# Changing a minibinder against a bacterial methyltransferase-like protein

Our target was a bacterial methylated-DNA-protein-cysteine methyltransferase-like protein.

Target sequence: MDEFEAIYALVRTIPAGCVLSYGEVGDRVGARPRTVGRAMAHSAEEDQVPWHRVVGSDGTLRVARHSPVLAAEQRRRLEKEGIVFDSRGRVPISFFW

Starting binder: SLEEIIKRLIEVLKKIDPKADPYLRPFVEEALMYAENYVEDEEQRMLILMLLKAIHIEAKKSPKVSKEAKETFLRLYRAFSKAVQ

Here is the predicted structure of the unmutated complex.
Amino acid sequence: MDEFEAIYALVRTIPAGCVLSYGEVGDRVGARPRTVGRAMAHSAEEDQVPWHRVVGSDGTLRVARHSPVLAAEQRRRLEKEGIVFDSRGRVPISFFW
Amino acid sequence: SLEEIIKRLIEVLKKIDPKADPYLRPFVEEALMYAENYVEDEEQRMLILMLLKAIHIEAKKSPKVSKEAKETFLRLYRAFSKAVQ
Repeated sequence: MDEFEAIYALVRTIPAGCVLSYGEVGDRVGARPRTVGRAMAHSAEEDQVPWHRVVGSDGTLRVARHSPVLAAEQRRRLEKEGIVFDSRGRVPISFFW
Repeated sequence: SLEEIIKRLIEVLKKIDPKADPYLRPFVEEALMYAENYVEDEEQRMLILMLLKAIHIEAKKSPKVSKEAKETFLRLYRAFSKAVQ
């Protein structure tokens, strides 16, 4: 089985309004956090993998380092699902699944 | 080749009228910035891929993007995705 497919299967189980870190996803499927990030970028749109529910372990939106546009989109999707960001723009620990 | 796919992506992205769909505009502008200044780098390829995915999702919803532009973009997005696997 493709390592990416194992990551996608797990990420699909994250409920709306919850997140996991790249490391938590990786730990559960036996993949490195960097591989989890690659899998999120490569997920096909028609598979509707909720990549927006994968965040940094400190609650940061990792895409913000390089793309304010993608960070804004990830935030919009998470807020639509009921996540409330703290004053520093991080997902509070209470939303981690 | 990846370089040829990027060249064609730039062409189709420039045809998407940013005033016609203000929600698409920031994704298109950022994707053009990375594509026009493309450097062989895994992180840059992943950022482009994520931006193209977001554009595809939002273009599907937009009545202001022609069916031809949607189809051309989808074909190039899939080609790019396959080329960077």

Every structure and outcome here was computed, and none was measured.

## A to E at position 54

We began with A to E at binder position 54, and the modelled interface improved. The alanine, in helix 3, had made no steady contact. Glutamate formed a salt bridge with target R77 and a hydrogen bond to target W51, apparently outweighing its nearness to the target's negative E73. This mutant became the baseline.

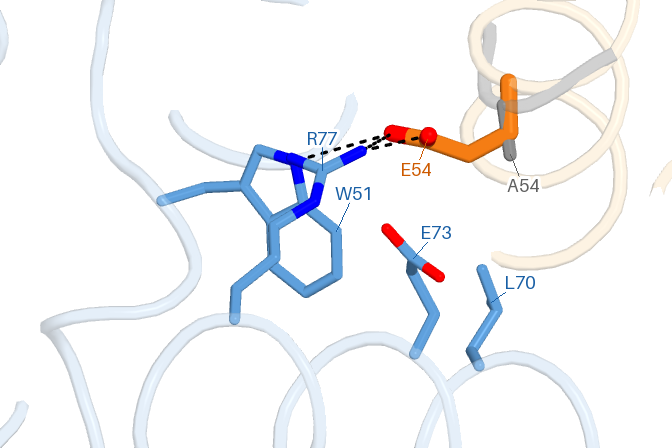
A to E at position 54 near target W51, E73 and R77, with the old side chain gray, the new one orange and target residues blue. These views use one predicted model apiece and draw its polar contacts as dashes; the text goes by what most predictions agree on, which may be fewer bonds.

## K to L at position 53

With leucine next door at 53, the modelled interface deteriorated sharply, and the binder could not be placed reliably. Lysine had hydrogen-bonded to target S43 and the backbones of M40 and S43. Leucine's side chain cannot donate such bonds, which probably explains the loss.

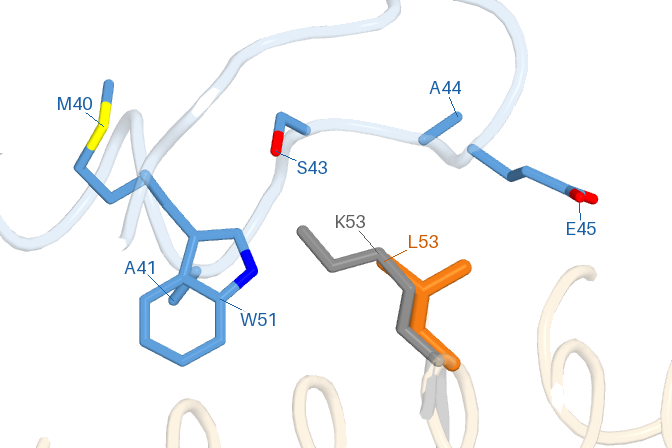
K to L at position 53, overlaid on the earlier pose near target M40, S43 and A44.

## Y to K at position 23, F to Y at 27, K to I at 53

This mutant was expected to be a much weaker binder. Position 23 made no steady contact either way, and binder Y27 still lay against target V69 while adding a hydrogen bond to E73. Isoleucine, however, only grazed target A41, H42 and S43. Given the leucine result, position 53 was the likeliest culprit, though not isolated here.

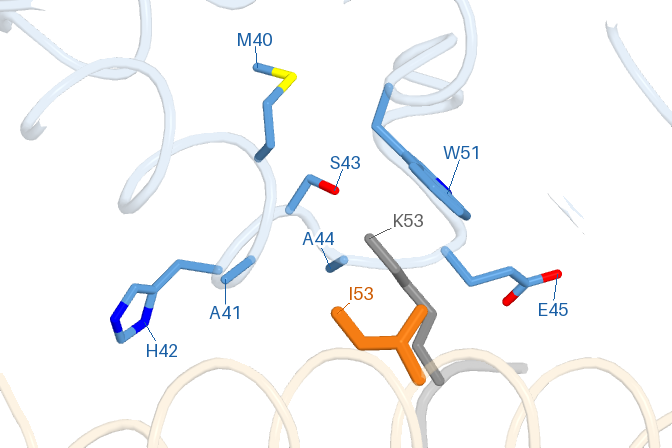
K to I at position 53 beside target M40, A41, H42 and S43.

## F to V at position 27, E to F at 30, M to R at 46

Together these changes made the modelled interface deteriorate badly, leaving no trustworthy pose. In helix 2, F27 had covered target V69 and E73, and E30 had hydrogen-bonded to target S67. In helix 3, M46 had rested against target R38, where another arginine might be repelled. Any of the three could have mattered.

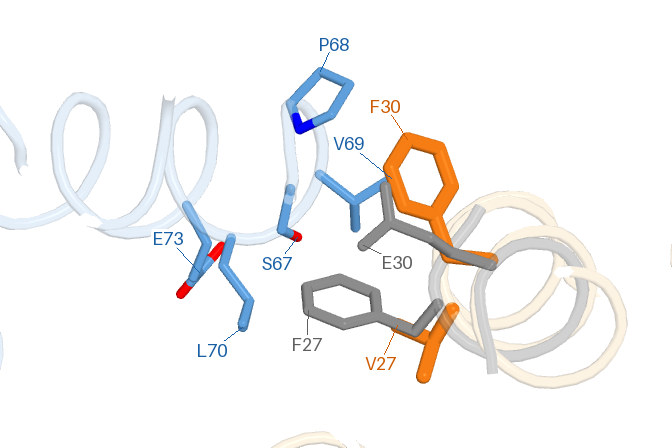
F to V at position 27 and E to F at 30, overlaid on the earlier pose near target S67, V69 and E73.

## E to Q at position 43, L to V at 51, Q to Y at 85

Here we had what was expected to be a far weaker binder. Yet glutamine kept the hydrogen bond to target H66, valine still met target L70, and the terminal tyrosine added packing against target F4 and H42. Binder K53 lost touch with target A44, but the contacts hardly explain so large a drop.

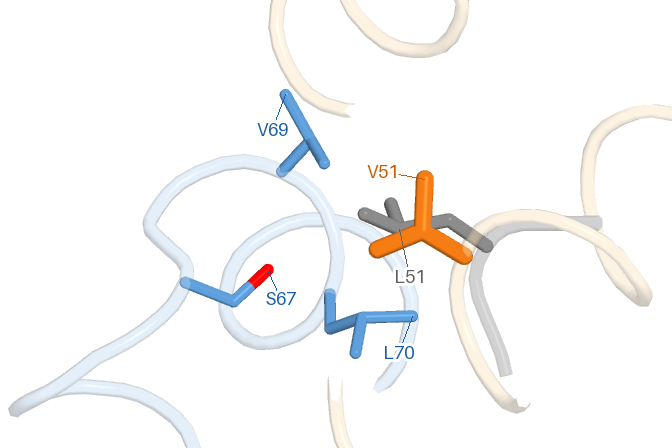
L to V at position 51 beside target S67, V69 and L70.

## M to G at position 50

Glycine at 50 caused the modelled interface to deteriorate severely, with no dependable placement. Methionine had reached from helix 3 to target A41, W51, V63 and L70. Removing it presumably emptied that hydrophobic pocket, and glycine may also have loosened the helix.

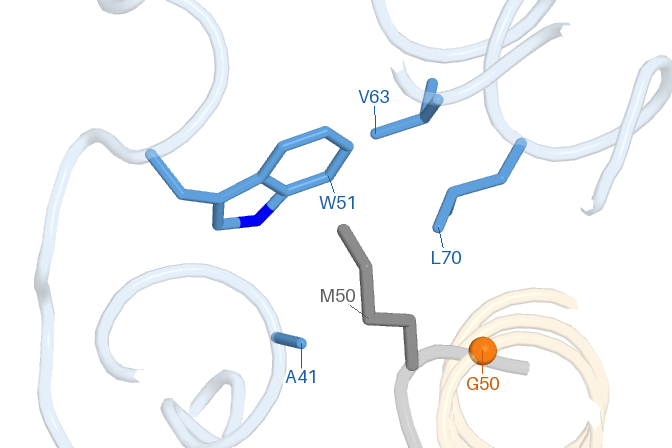
M to G at position 50 among target A41, W51, V63 and L70.

## K to R at position 53

Arginine at 53 gave what was expected to be a stronger binder. It kept lysine's hydrogen bonds, added one to the backbone of target A41, and packed against target W51. Its broad head, with several donors, seems to suit this cluster of backbone oxygens. Binder E54 and H56 lost hydrogen bonds to target W51 and E45, respectively, but this became our baseline.

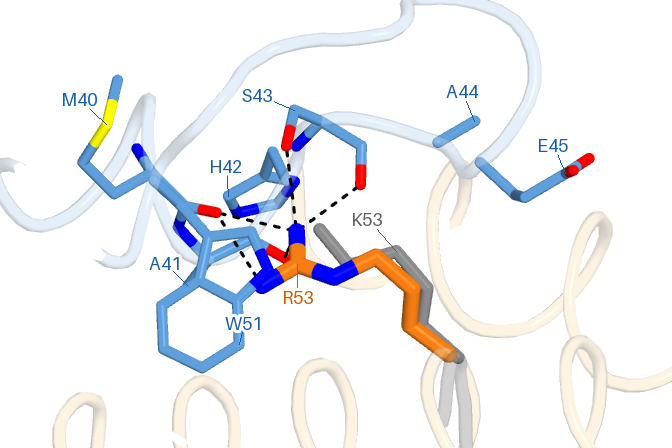
K to R at position 53 near target M40, A41, S43 and W51.

## E to N at position 30, Y to R at 34, L to D at 51, E to W at 54

The modelled interface deteriorated drastically, and no convincing pose emerged. These residues had engaged target S67, H66, L70 and R77, respectively. Putting a charge against greasy L70 and giving up the R77 salt bridge both looked costly, but we could not apportion the blame.

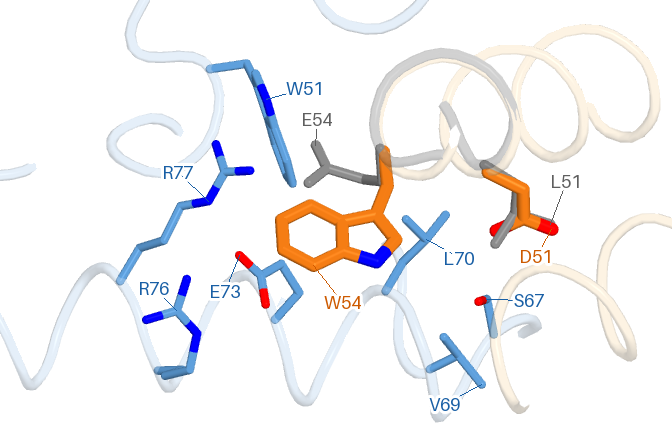
L to D at position 51 and E to W at 54, overlaid on the earlier pose near target L70, E73 and R77.

## E to M at position 54

With methionine at 54, the mutant was expected to be a weaker binder. It lay against target E73 and relieved the like-charge pairing, but could not bridge to R77. That salt bridge was apparently worth more than the relief.

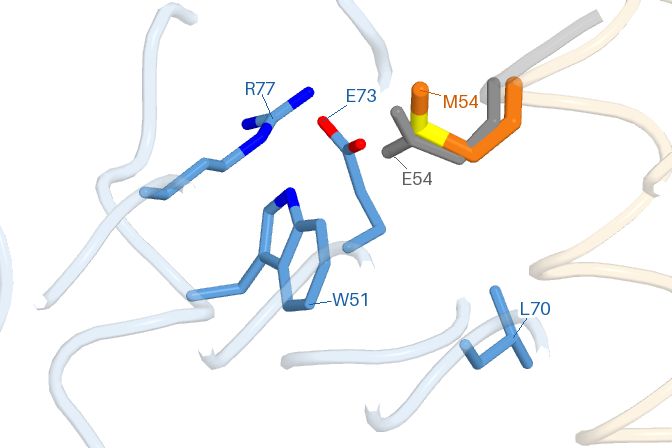
E to M at position 54 near target E73 and R77.

## E to K at position 54

When lysine reversed the charge here, the modelled interface deteriorated. It formed a salt bridge with target E73, but lost the one with R77 and sat near positive R76. The two target arginines seem to make an acid the better fit.

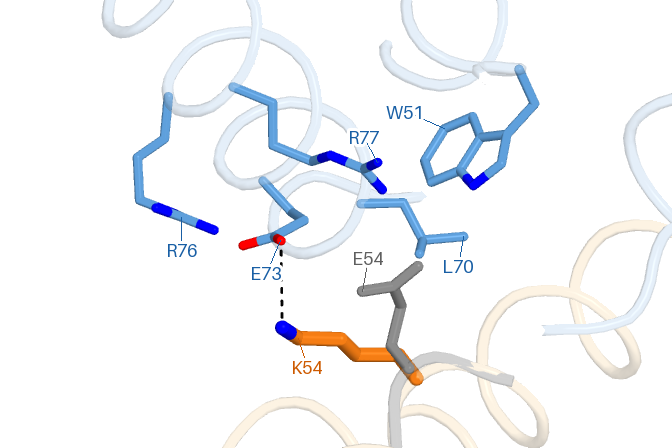
E to K at position 54 near target E73, R76 and R77.

## F to E at position 27

Glutamate at 27 was expected to make a far weaker binder, and its position on the target was uncertain. The phenylalanine ring had rested on target V69 and E73. An acid would offer V69 little hydrophobic cover and might repel E73.

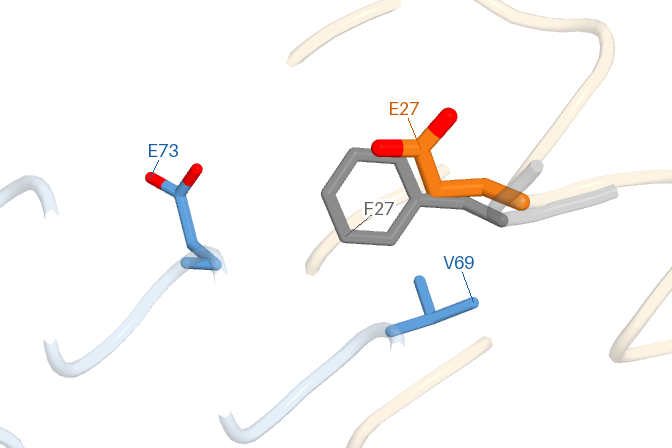
F to E at position 27, overlaid on the earlier pose near target V69 and E73.

## L to A at position 51

We trimmed binder L51 to alanine, and the modelled interface deteriorated. Leucine had sat against target L70, which alanine scarcely reached, so lost hydrophobic contact was the likely cost.

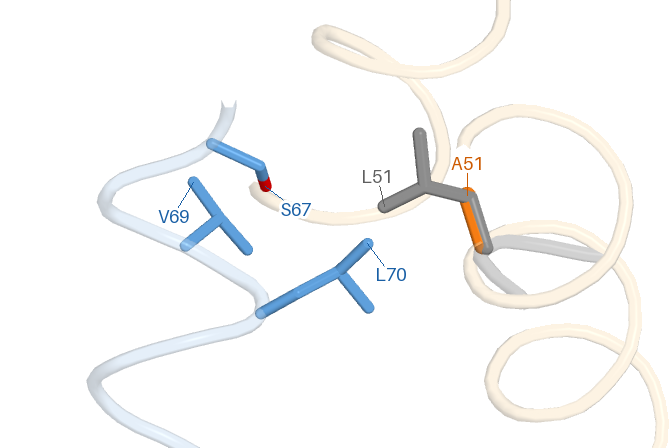
L to A at position 51 beside target S67, V69 and L70.

## P to A at position 26

With alanine at 26, the modelled interface improved, giving us a new baseline. Both residues packed against target V69, so the contacts do not explain the gain. Alanine may simply have sat more comfortably in helix 2.

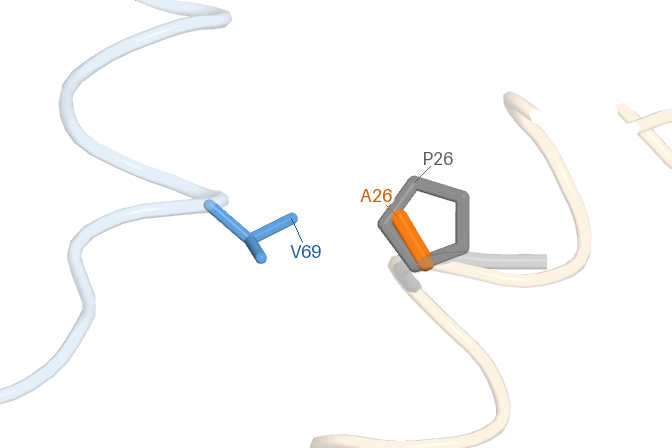
P to A at position 26 beside target V69.

## Y to K at position 23, A to P at 26, S to K at 81

This combination was expected to be a stronger binder and became the baseline, proline included. The loop residue at 23 gave up a hydrogen bond to target E73, while proline still met V69. In helix 4, serine had only brushed target H42, whereas the longer lysine hydrogen-bonded to its backbone. That bond may have helped, though it was never tested alone.

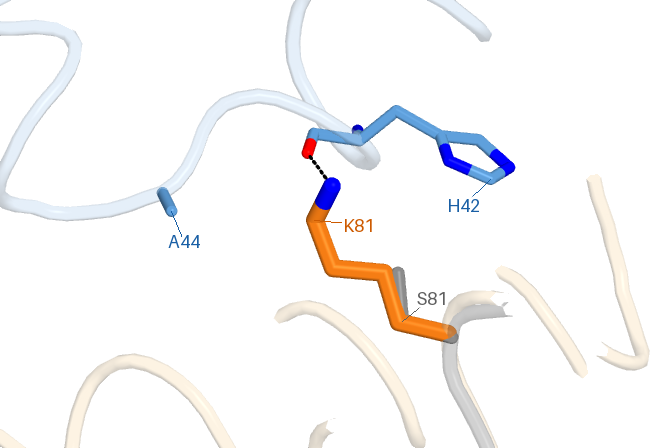
S to K at position 81 near target H42 and A44.

## E to K at position 42, I to Y at 57, R to M at 78, V to I at 84

With these four changes, the modelled interface deteriorated greatly. Binder E42 had formed salt bridges with target R34 and R38, and lysine made no lasting contact. Tyrosine still packed against target E45, and positions 78 and 84 contributed little before or after. The charge reversal was the main suspect, and a new salt bridge from binder K60 to target E46 did not rescue the mutant.

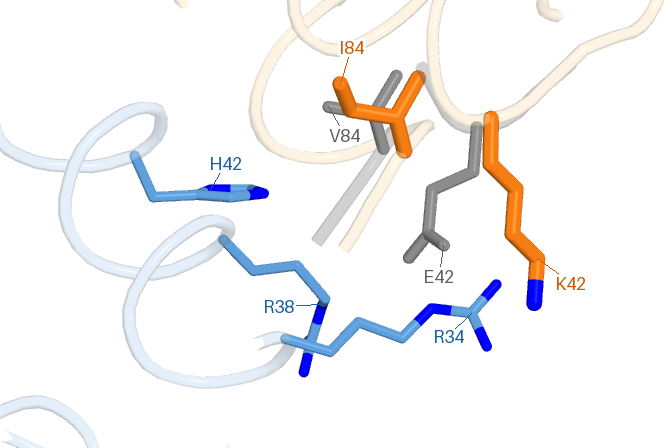
E to K at position 42 and V to I at 84, with target R34, R38 and H42.

## L to W at position 51

Tryptophan at binder position 51 was expected to give a much weaker binder. It kept contact with target L70 and even added packing and a hydrogen bond with S67. Those contacts do not account for the loss, but perhaps the ring was too bulky. With alanine also falling short, this site seemed to favor leucine's size.

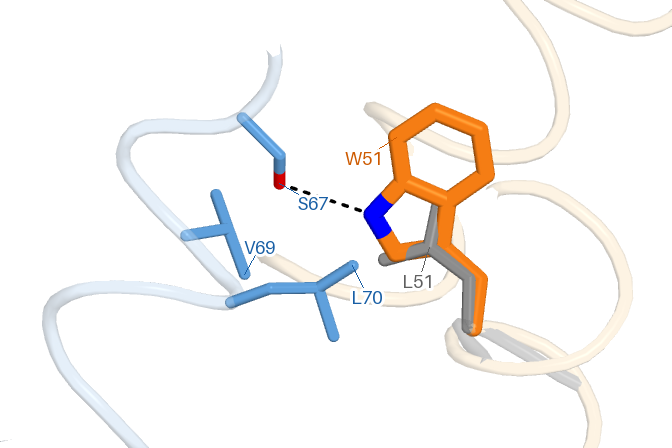
L to W at position 51 beside target S67, V69 and L70.

## D to L at position 17, Y to F at 34, R to K at 78, V to T at 84

The modelled interface improved, and we carried all four changes forward. Phenylalanine packed against target H66 in place of tyrosine's hydrogen bond to its backbone. Binder T84 hydrogen-bonded through its backbone to target H42, which valine had only skimmed in the baseline. Neither L17 nor K78 held a steady contact. Positions 34 and 84 were plausible contributors, but neither was isolated.

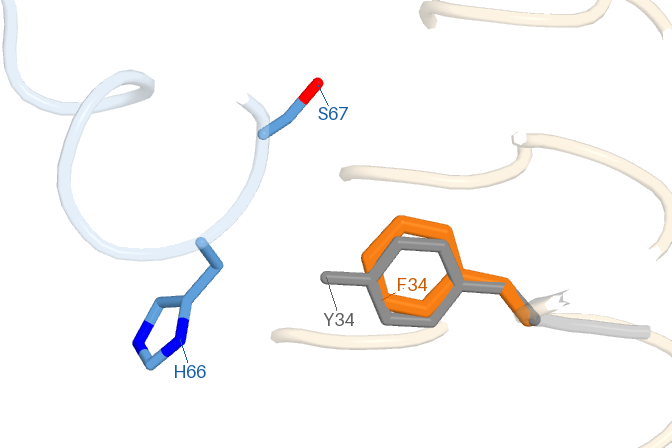
Y to F at position 34 near target H66 and S67.

## M to S at position 50, I to F at 57, Y to H at 77, K to I at 81

This mutant was expected to be a weaker binder. Serine retained only target L70 from methionine's pocket, and hydrogen bonds from binder positions 81 and 53 to the target backbone at H42 and S43 disappeared. Phenylalanine still met target E45, and position 77 remained marginal. New contacts from binder M46 to target G37 and binder E54 to target W51 may have softened the loss.

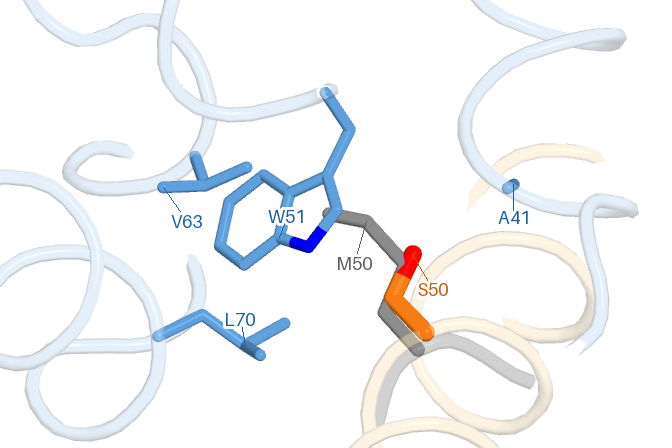
M to S at position 50 among target A41, W51, V63 and L70.

## K to E at position 15

Glutamate at 15 left the modelled interface essentially unchanged, so we kept the baseline. Neither residue made steady contact from helix 1, which probably explains why the charge hardly mattered.

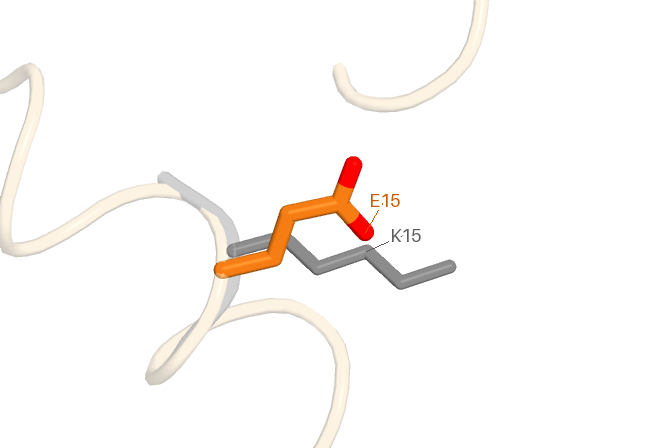
K to E at position 15, with no target residue close enough to be drawn.

## What this target wants from a binder

The best design was the mutant that introduced L17, F34, K78 and T84, and it also carried K23, R53, E54 and K81. It had a confidently predicted interface and was expected to be a much stronger binder than the starting design.

Final binder: SLEEIIKRLIEVLKKILPKADPKLRPFVEEALMFAENYVEDEEQRMLILMLLREIHIEAKKSPKVSKEAKETFLRLYKAFKKATQ

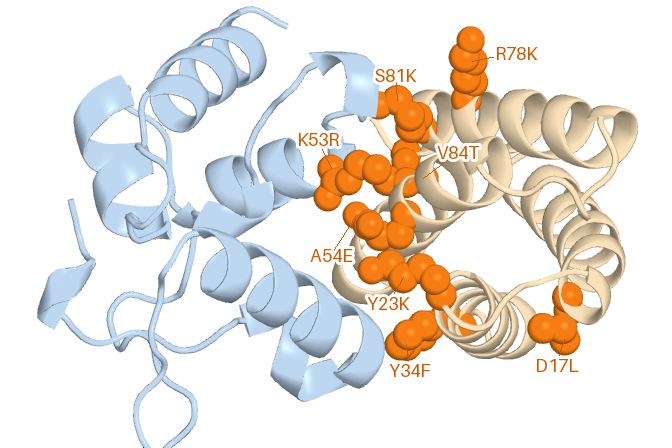
The final complex, with the target pale blue, the binder pale orange and side chains that differ from the start as orange spheres.

The predictions favored a hydrophobic center: binder M50 among target A41, W51, V63 and L70, a medium-sized leucine at 51 against L70, and an aromatic ring at 27 over V69. Around it, they favored arginine at 53, donating hydrogen bonds to the target backbone near M40 and S43, and glutamate at 54, paired with target R77.

With less direct evidence, they supported keeping binder E42 opposite target R34 and R38, E30 at S67, F34 against H66, and K81 and T84 at H42.

They argued against hydrophobic residues at binder position 53, tiny ones at 50, much smaller or larger ones at 51, an acid at 27, and giving up the acid at 54 or, probably, at 42.